The target is a diguanylate cyclase (GGDEF)-like protein from Bacillaceae.

Target sequence: MHHDAFGTFILVDIDNFKQINDTYGHQTGDEVLVQVANIIRTNIRSSDIGARWGGEELAVYLPKVSLATGISVAHRLAEKVRVETYPSVTISCGISYWKKNRREEADSLFKRADEALYMAKRAGKNCIFVKDYVHQYKA

Starting binder: QTKVEAIKAKVKELIKEFKEARAAKDKKKAREIFKELIEAAIELQEYGEPVRFFFADDEEEEQ

Structure prediction before any mutation:
């Protein structure tokens, strides 16, 4: 018997990271990356999946987390990054979601999150956008 | 449960490959491998299996 399966994907980018490197040097930029990664690691569940694959891009997959709860997680991460990093940085997030009655390939999930993240950056950064199957909106 | 064990074995290999791509600074490959990890997580969810958290970065041992 298959269980109900759904999940929320959060793609994260550190705002103005080049400016941090230019202002404080690459060692400080690397420290900020570690700080952001640690904030994410300590603020998601043991069943969640997180990664950073290069530069200032990070991702979190939240299995069995509704879109509404995933938006709350993204807001919490953004707030903690802003207040806990030194020098202080903000993040922009793109959120996508899938649910049990639709087979979802990871590529589609990523693409929708990428589109949402792109819109968050265009909207002024330091914000969260969602792309579900049809709609894209600021959370 | 042989299917679940096969998926879990694939995840272990994917984590290794992800770390290698990260060490090589191959962002495109690392991103593609992370997509495969998410696909494996989705498959495990369909079997009702928990997906163990991992931060697939350069900290294999976890701090």
């Amino acid at each position: 018997m298959h269980h109900d399966a759904f999940g929320t994907f959060i793609l994260v980018d550190i705002d103005n990271f080049k400016q941090i490197n230019d202002t404080y040097g690459h060692q400080t930029g690397d420290e900020v990356l570690v700080q952001v990664a640690n904030i994410i690691r300590t603020n998601i569940r043991s069943s969640d999946i997180g990664a950073r694959w290069g530069g200032e891009e990070l991702a979190v997959y939240l299995p069995k987390v509704s879109l509404a709860t995933g938006i709350s997680v993204a807001h919490r991460l953004a707030e903690k990054v802003r207040v806990e990093t030194y020098p202080s940085v903000t993040i922009s997030c793109g959120i996508s979601y899938w649910k049990k009655n639709r087979r979802e390939e990871a590529d589609s999930l990523f693409k929708r999150a990428d589109e949402a993240l792109y819109m968050a950056k265009r909207a002024g950064k330091n914000c969260i956008f969602v792309k579900d199957y049809v709609h894209q909106y600021k959370a | 449960q042989t299917k679940v064990e096969a998926i879990k074995a694939k995840v272990k290999e994917l984590i290794k490959e992800f770390k290698e791509a990260r060490a090589a600074k191959d962002k495109k490959k690392a991103r593609e491998i992370f997509k495969e990890l998410i696909e494996a997580a989705i498959e495990l969810q369909e079997y009702g299996e928990p997906v163990r958290f991992f931060f697939a970065d350069d900290e294999e041992e976890e701090q």

Every structure and effect described here comes from computational prediction, and none has been measured.

## Mutant 1

With E39W + A56Y, affinity for the target will probably stay put. Binder Trp39 rests on target Ala106, which the glutamate only grazed. In a binder loop, Tyr56 trades a backbone hydrogen bond with target Gly50 for one to the Val34 backbone, and lies against Leu33, Val34, Ala37 and Arg52. Several contacts along the binder's second helix lapse, perhaps cancelling the added packing. The starting design remains the incumbent.

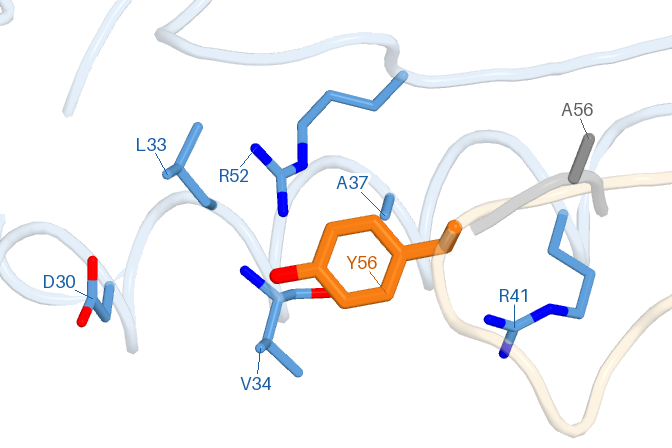
A56Y near target Leu33, Val34, Ala37 and Arg52, with the old binder laid onto the new pose, the old side chain gray, the new one orange and target residues blue. Throughout, dashed lines are the polar contacts of just the one model drawn; a bond that most other predictions lack is treated as absent in the text.

## Mutant 2

Here is what F18V + R22E does in the model: it lowers affinity. On the binder's first helix, Phe18 covers target Ala51 and Trp53, whereas valine hardly reaches Ala51. Glu22 removes a like-charge pairing with target Arg52, but also gives up the hydrogen bond to that residue's backbone and the contact with Trp53. Uncovering the tryptophan may cost more than the better charge match returns.

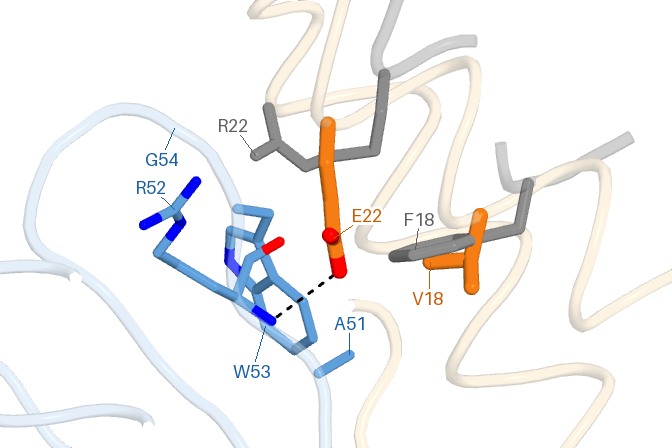
R22E and F18V beside target Ala51, Arg52, Trp53 and Gly54.

## Mutant 3

Carrying F18L + A30L, the binder is predicted to bind far more weakly than the incumbent. Leu18 finds no lasting contact with the target. On the second helix, Ala30 sits against target Trp53, while its leucine replacement merely brushes Arg52. Both positions let go of Trp53, which suggests that shape matters here and hydrophobicity alone is not enough.

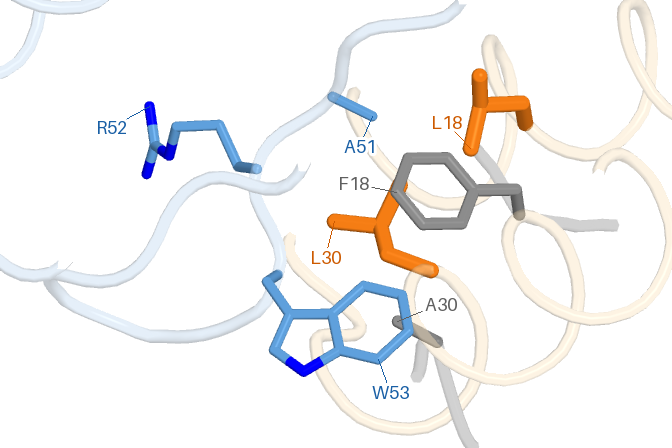
F18L and A30L with target Ala51, Arg52 and Trp53.

## Mutant 4

If K27Y + R31K is applied, predicted binding stays about flat. Binder Tyr27 spreads across target Trp53, Gly54 and Gly55, where lysine met only Gly54. Binder Lys31 stays on Trp53, leaves Phe110 and forms a salt bridge with Glu57 in place of Asp114. Binder Arg22 and Ala30 slip off Trp53, so the contacts seem to be redistributed with little net effect. Neither edit is kept.

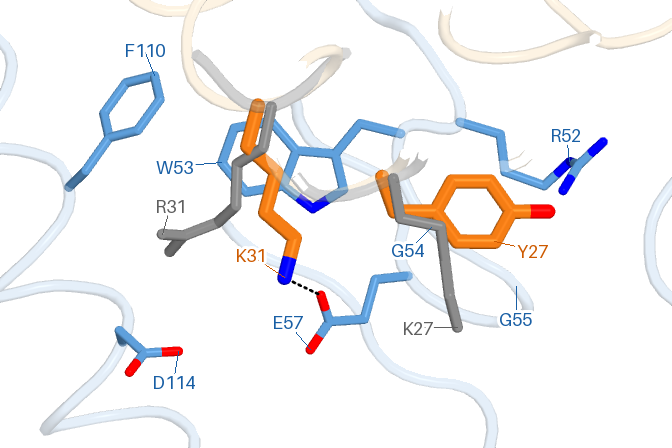
R31K and K27Y among target Trp53, Gly54, Gly55, Glu57, Phe110 and Asp114.

## Mutant 5

In short, R31A + F34R pushes predicted binding sharply downward. No reliable pose emerges, so only the old contacts can be read. Binder Phe34 occupies a hydrophobic patch formed by target Phe9, Ile49, Ala51, Trp53 and Ala59, where a charged arginine would be costly to bury. Alanine at 31 also cannot make the salt bridge to target Asp114. Either change could account for much of the loss.

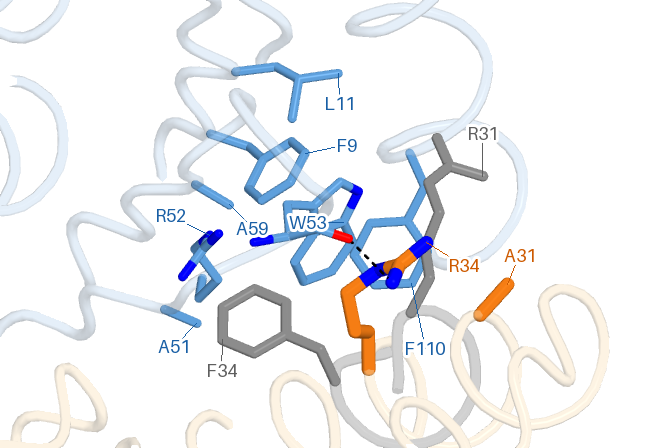
F34R and R31A with target Phe9, Ala51, Trp53, Ala59 and Phe110.

## Mutant 6

For F18N + A56R, the computed consequence for complex formation is a loss. Small, polar Asn18 abandons the packing that phenylalanine made on target Ala51 and Trp53. Binder Arg56 loses the backbone hydrogen bond to target Gly50 and settles on nothing else. Unlike Tyr56 earlier, it offers no packing in exchange.

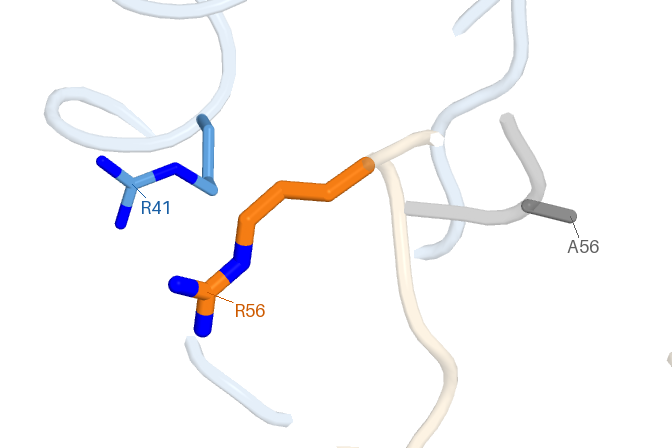
A56R and target Arg41, with the old binder laid onto the new pose.

## Mutant 7

With F18L + A41R, affinity will probably decrease. Leu18 again misses target Trp53 and only skims Ala51. On the binder's second helix, Arg41 leaves the alanine's place on target Tyr61 to lie along Ser47 and Ile49, hydrogen bonding to the Ser47 backbone. The pose moves, and binder Gln45 loses its bond to the target Phe6 backbone. The long side chain may be hard to accommodate, though Leu18 could explain the drop by itself.

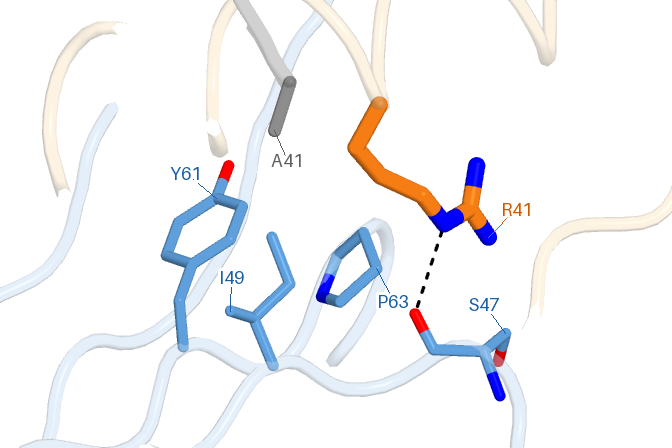
A41R near target Ser47, Ile49, Tyr61 and Pro63.

## Mutant 8

Modelled affinity is essentially unchanged by I42N + A56V. Binder residue 42, on the second helix, moves from target Trp98 to Ala5 and Tyr61, and the asparagine hydrogen bonds to the tyrosine. Binder Val56 exchanges the backbone bond with target Gly50 for packing on Ala37. The binder shifts and each position finds a substitute partner, which may be why a polar residue is tolerated at 42. The incumbent stands.

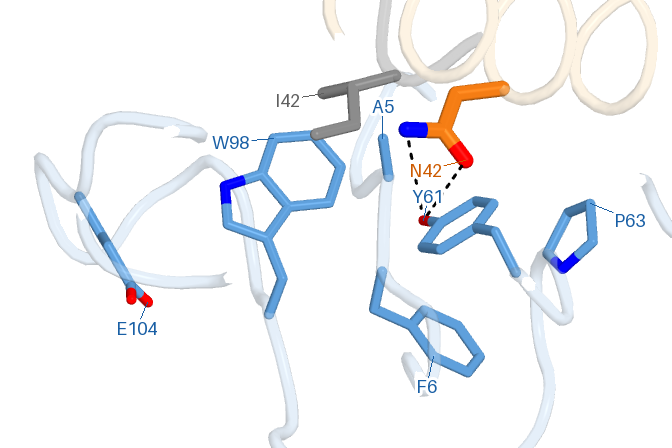
I42N with target Ala5, Phe6, Tyr61 and Trp98.

## Mutant 9

Carrying K35E + F53W, the binder is expected to be impaired relative to the incumbent. Binder Glu35 still touches target Phe110, but the charge reversal removes the salt bridge to Asp107. On the binder's strand, tryptophan at 53 fails to keep the phenylalanine's hold on target Ile49, and the pose shifts. Each edit gives up an interaction without replacing it.

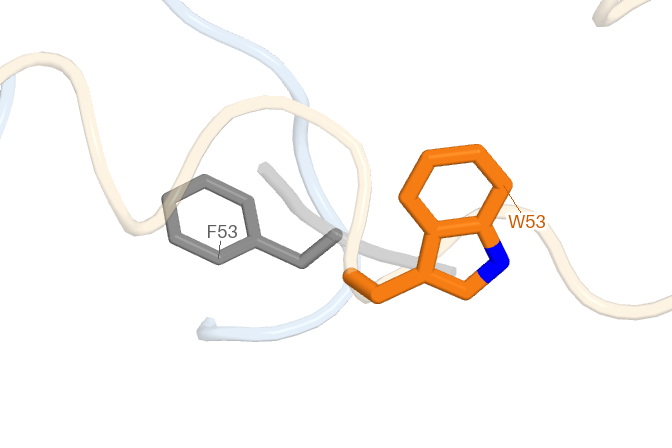
F53W, with the old binder laid onto the new pose and no target residue close enough to draw.

## Mutant 10

If the binder takes R22L + E39F, predicted binding goes down. Leu22 keeps contact with target Trp53, but its side chain cannot hydrogen bond to the Arg52 backbone. Binder Phe39 settles on target Ala106 and Asp107, while the salt bridge from binder Lys35 to Asp107 disappears. The added hydrophobic contact apparently does not repay the lost polar ones.

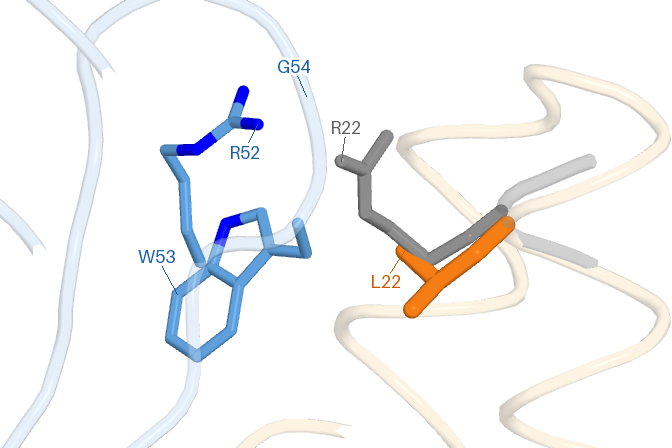
R22L beside target Arg52, Trp53 and Gly54.

## Mutant 11

Q45E + D58G pushes predicted binding upward. On the second helix, Glu45 retains the glutamine's hydrogen bonds to target Tyr61 and the Phe6 backbone, adds one to the Lys64 backbone, and fits against Ala5, Pro63 and Lys64. A carboxylate is well suited to accepting bonds from backbone amides.

Binder loop residue 58 has no stable target contact before or after, although nearby Phe55 gains a backbone bond with target Arg52. Glu45 is the more visible explanation, but the glycine may contribute. Both edits pass into the new incumbent.

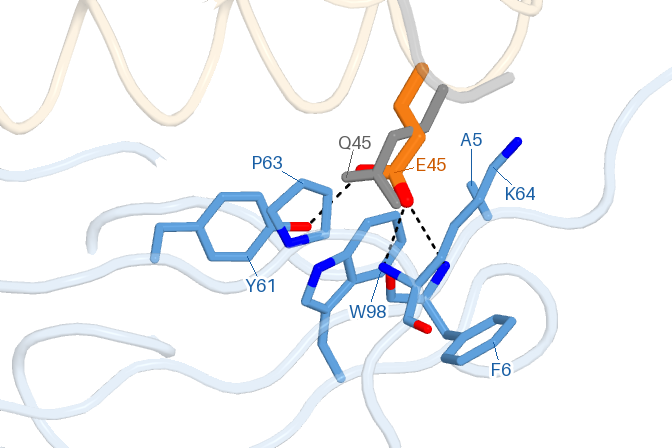
Q45E among target Ala5, Phe6, Tyr61, Pro63 and Lys64.

## Mutant 12

For K35H + A41I, the predicted consequence is a large loss of binding. Binder His35, shorter than lysine and mostly neutral, stays on target Phe110 but drops the salt bridge to Asp107. Binder Ile41 presses on target Ile49, which alanine scarcely reached. Meanwhile binder Phe34 and Ile38 come off target Phe110, so the branched side chain may be disturbing how the helix sits.

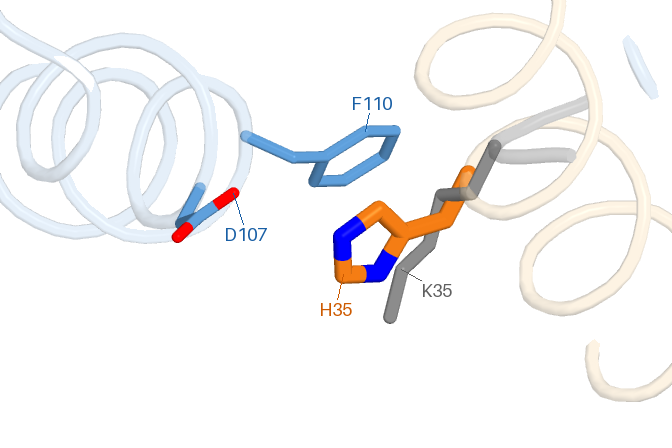
K35H next to target Asp107 and Phe110.

## Mutant 13

With A41I + A56E, affinity will probably fall steeply. Binder Ile41 contacts target Ile49 and Tyr61, but the pose shifts, and binder Ile38 again leaves target Phe110 while Glu45 stops packing on Lys64. Binder Glu56 loses even the alanine's faint contact with target Ala37 and Arg52. Every mutant enlarging position 41 has fared worse, which suggests limited room, although each includes another edit.

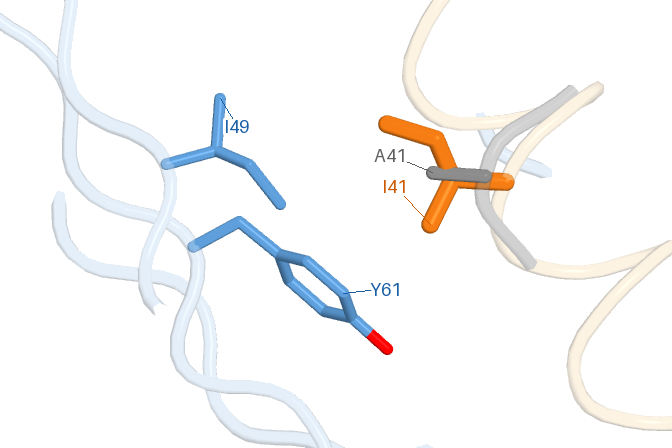
A41I with target Ile49 and Tyr61.

## Mutant 14

Here is what the model makes of K27L + F34Y: lower affinity. Binder Leu27 touches target Gly54 just as lysine did. Binder Tyr34 keeps most of the phenylalanine's packing and adds a hydrogen bond to the target Ile49 backbone, but Ile38 loses target Phe110 and Glu45 loses its bond to Tyr61. As with arginine, a polar group may fit this hydrophobic patch poorly, even when it finds a partner.

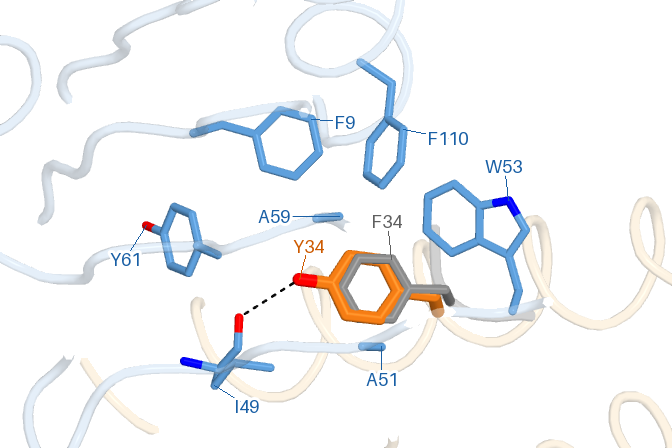
F34Y among target Phe9, Ile49, Ala51, Trp53, Ala59 and Phe110.

## Mutant 15

Carrying I42M + P50S, the binder is predicted to improve on the incumbent. Met42 keeps the isoleucine's contact with target Trp98 and reaches Ala106 in place of Tyr61. In a binder loop, Ser50 lightly touches target Ser47, where proline had no lasting contact.

Binder Glu39 gains a hydrogen bond to the target Ala106 backbone, while Ala41 and Val51 settle on target Tyr61 and Ile49 respectively. The flexible methionine, the freer loop or both may help the binder seat itself. This mutant becomes the incumbent.

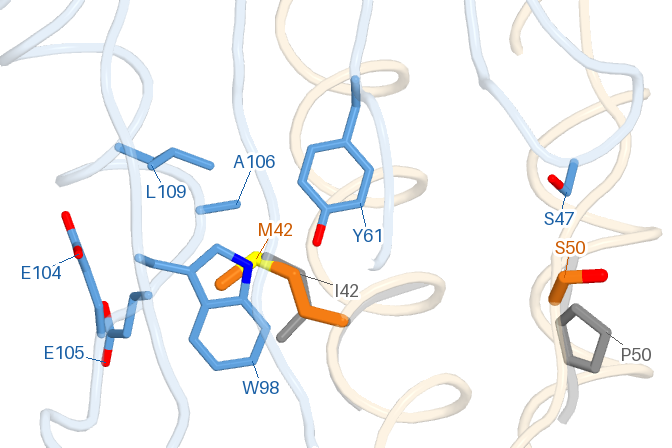
I42M and P50S with target Ser47, Tyr61, Trp98 and Ala106.

## Mutant 16

If K35L + F53M is applied, binding is expected to go down. Binder Leu35 packs against target Trp98, Ala106 and Phe110 but forfeits the Asp107 salt bridge, as glutamate and histidine did. Binder Met53 preserves both the contact with target Ile49 and the backbone bond with Gly50. The missing positive charge is therefore the likelier cause.

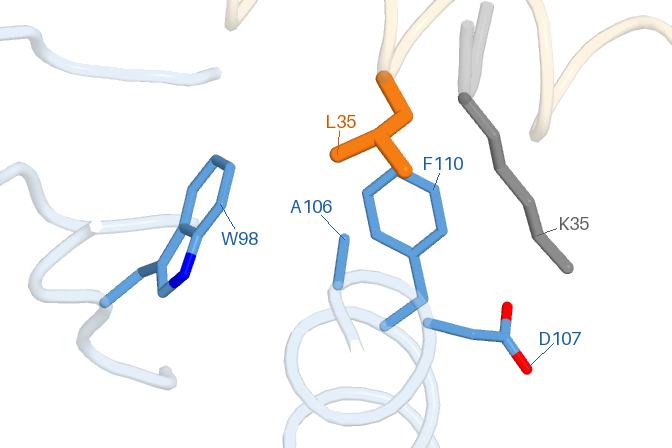
K35L near target Trp98, Ala106, Asp107 and Phe110.

## Mutant 17

F18H + E62V drives modelled binding far downward. Binder His18, a smaller and more polar ring, makes only glancing contact with target Ala51 and Trp53, and binder Arg22 also leaves Trp53. Binder residue 62, in a loop, stays clear of the target in either form. The result fits the other replacements of Phe18, though an indirect effect of the valine cannot be excluded.

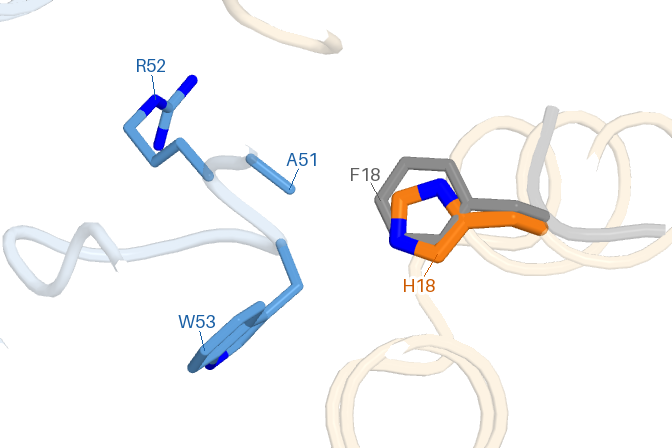
F18H beside target Ala51, Arg52 and Trp53.

## Mutant 18

The computed consequence of F18Y + F55L is weaker binding. Binder Tyr18 keeps target Ala51 and hydrogen bonds to the Arg52 backbone, but leaves Trp53. Binder Arg22 loses both its own bond to that backbone and its contact with Trp53, perhaps displaced by the hydroxyl. On the binder's strand, Leu55 maintains the backbone bonds to target Gly50 and Arg52 and adds packing on Ala51, so suspicion falls mainly on the tyrosine.

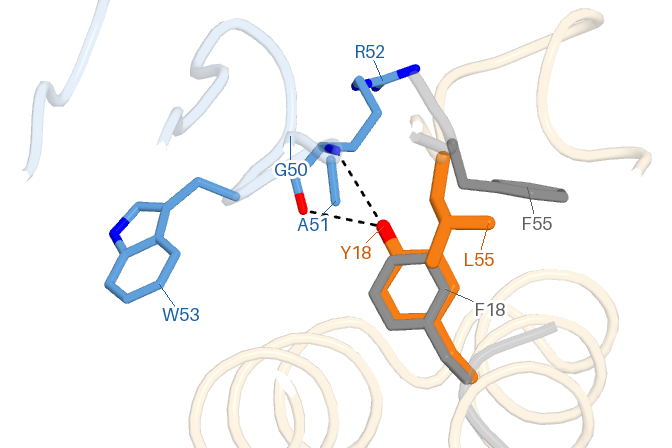
F55L and F18Y with target Gly50, Ala51, Arg52 and Trp53.

## Mutant 19

With R22E + E45Y, affinity will probably decrease. Binder Glu22 stays on target Trp53 and hydrogen bonds to the backbone of Gly54 instead of Arg52. Binder Tyr45 only leans on target Lys64, surrendering the glutamate's hydrogen bonds to Phe6, Tyr61 and Lys64. A bulky ring seems a poor match for this polar site, though the charge reversal at 22 may share the blame.

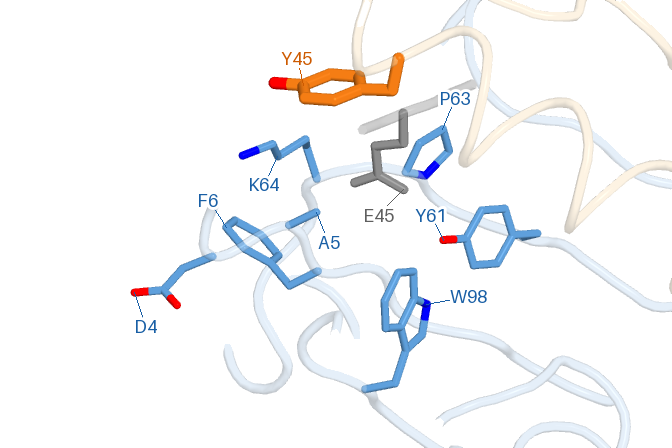
E45Y among target Ala5, Phe6, Tyr61, Pro63 and Lys64.

## The resulting design

The best design is mutant 15, which carries I42M + Q45E + P50S + D58G. It is predicted to bind far better than the starting binder, and its interface is modelled with confidence.

Final sequence: QTKVEAIKAKVKELIKEFKEARAAKDKKKAREIFKELIEAAMELEEYGESVRFFFADGEEEEQ

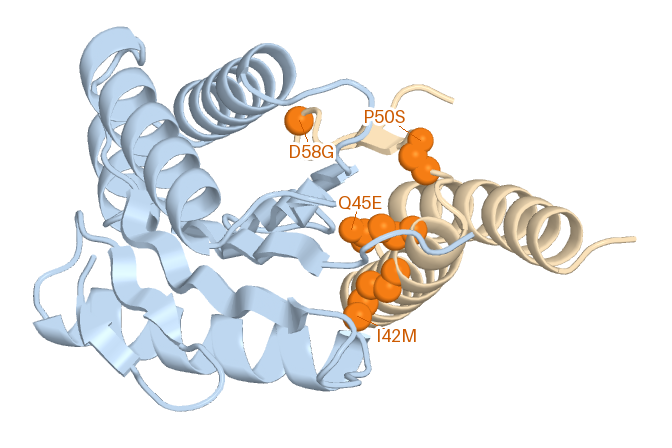
The whole final complex, with the target pale blue, the binder pale orange and the side chains that differ from the start as orange spheres.

## What this target wants

The predictions favor a hydrophobic center covering target Ile49, Ala51, Trp53 and Phe110, carried by binder Phe18, Phe34 and Ile38. Every mutant replacing either phenylalanine fares worse, even with tyrosine. Small alanines appear to suit binder positions 30 and 41, and methionine at 42 fits against target Trp98 and Ala106.

Around that center, they favor binder Lys35 for target Asp107, Arg22 for the target Arg52 backbone despite the like charge, and a basic residue at 31. Binder Glu45 supplies a compact hydrogen bond acceptor for target Phe6, Tyr61 and Lys64. The binder's strand pairs with the target backbone at Gly50 and Arg52, with binder Phe53 resting on target Ile49. Binder Ser50 and Gly58 accompany the predicted gains, though neither has much direct contact.

The changes to avoid are polar groups at binder positions 18 and 34, smaller side chains at 18, bulk at 30, 41 and 45, charge at 56, and trading the Lys35 salt bridge for packing. Since all edits come in pairs, these preferences for individual positions remain inferences.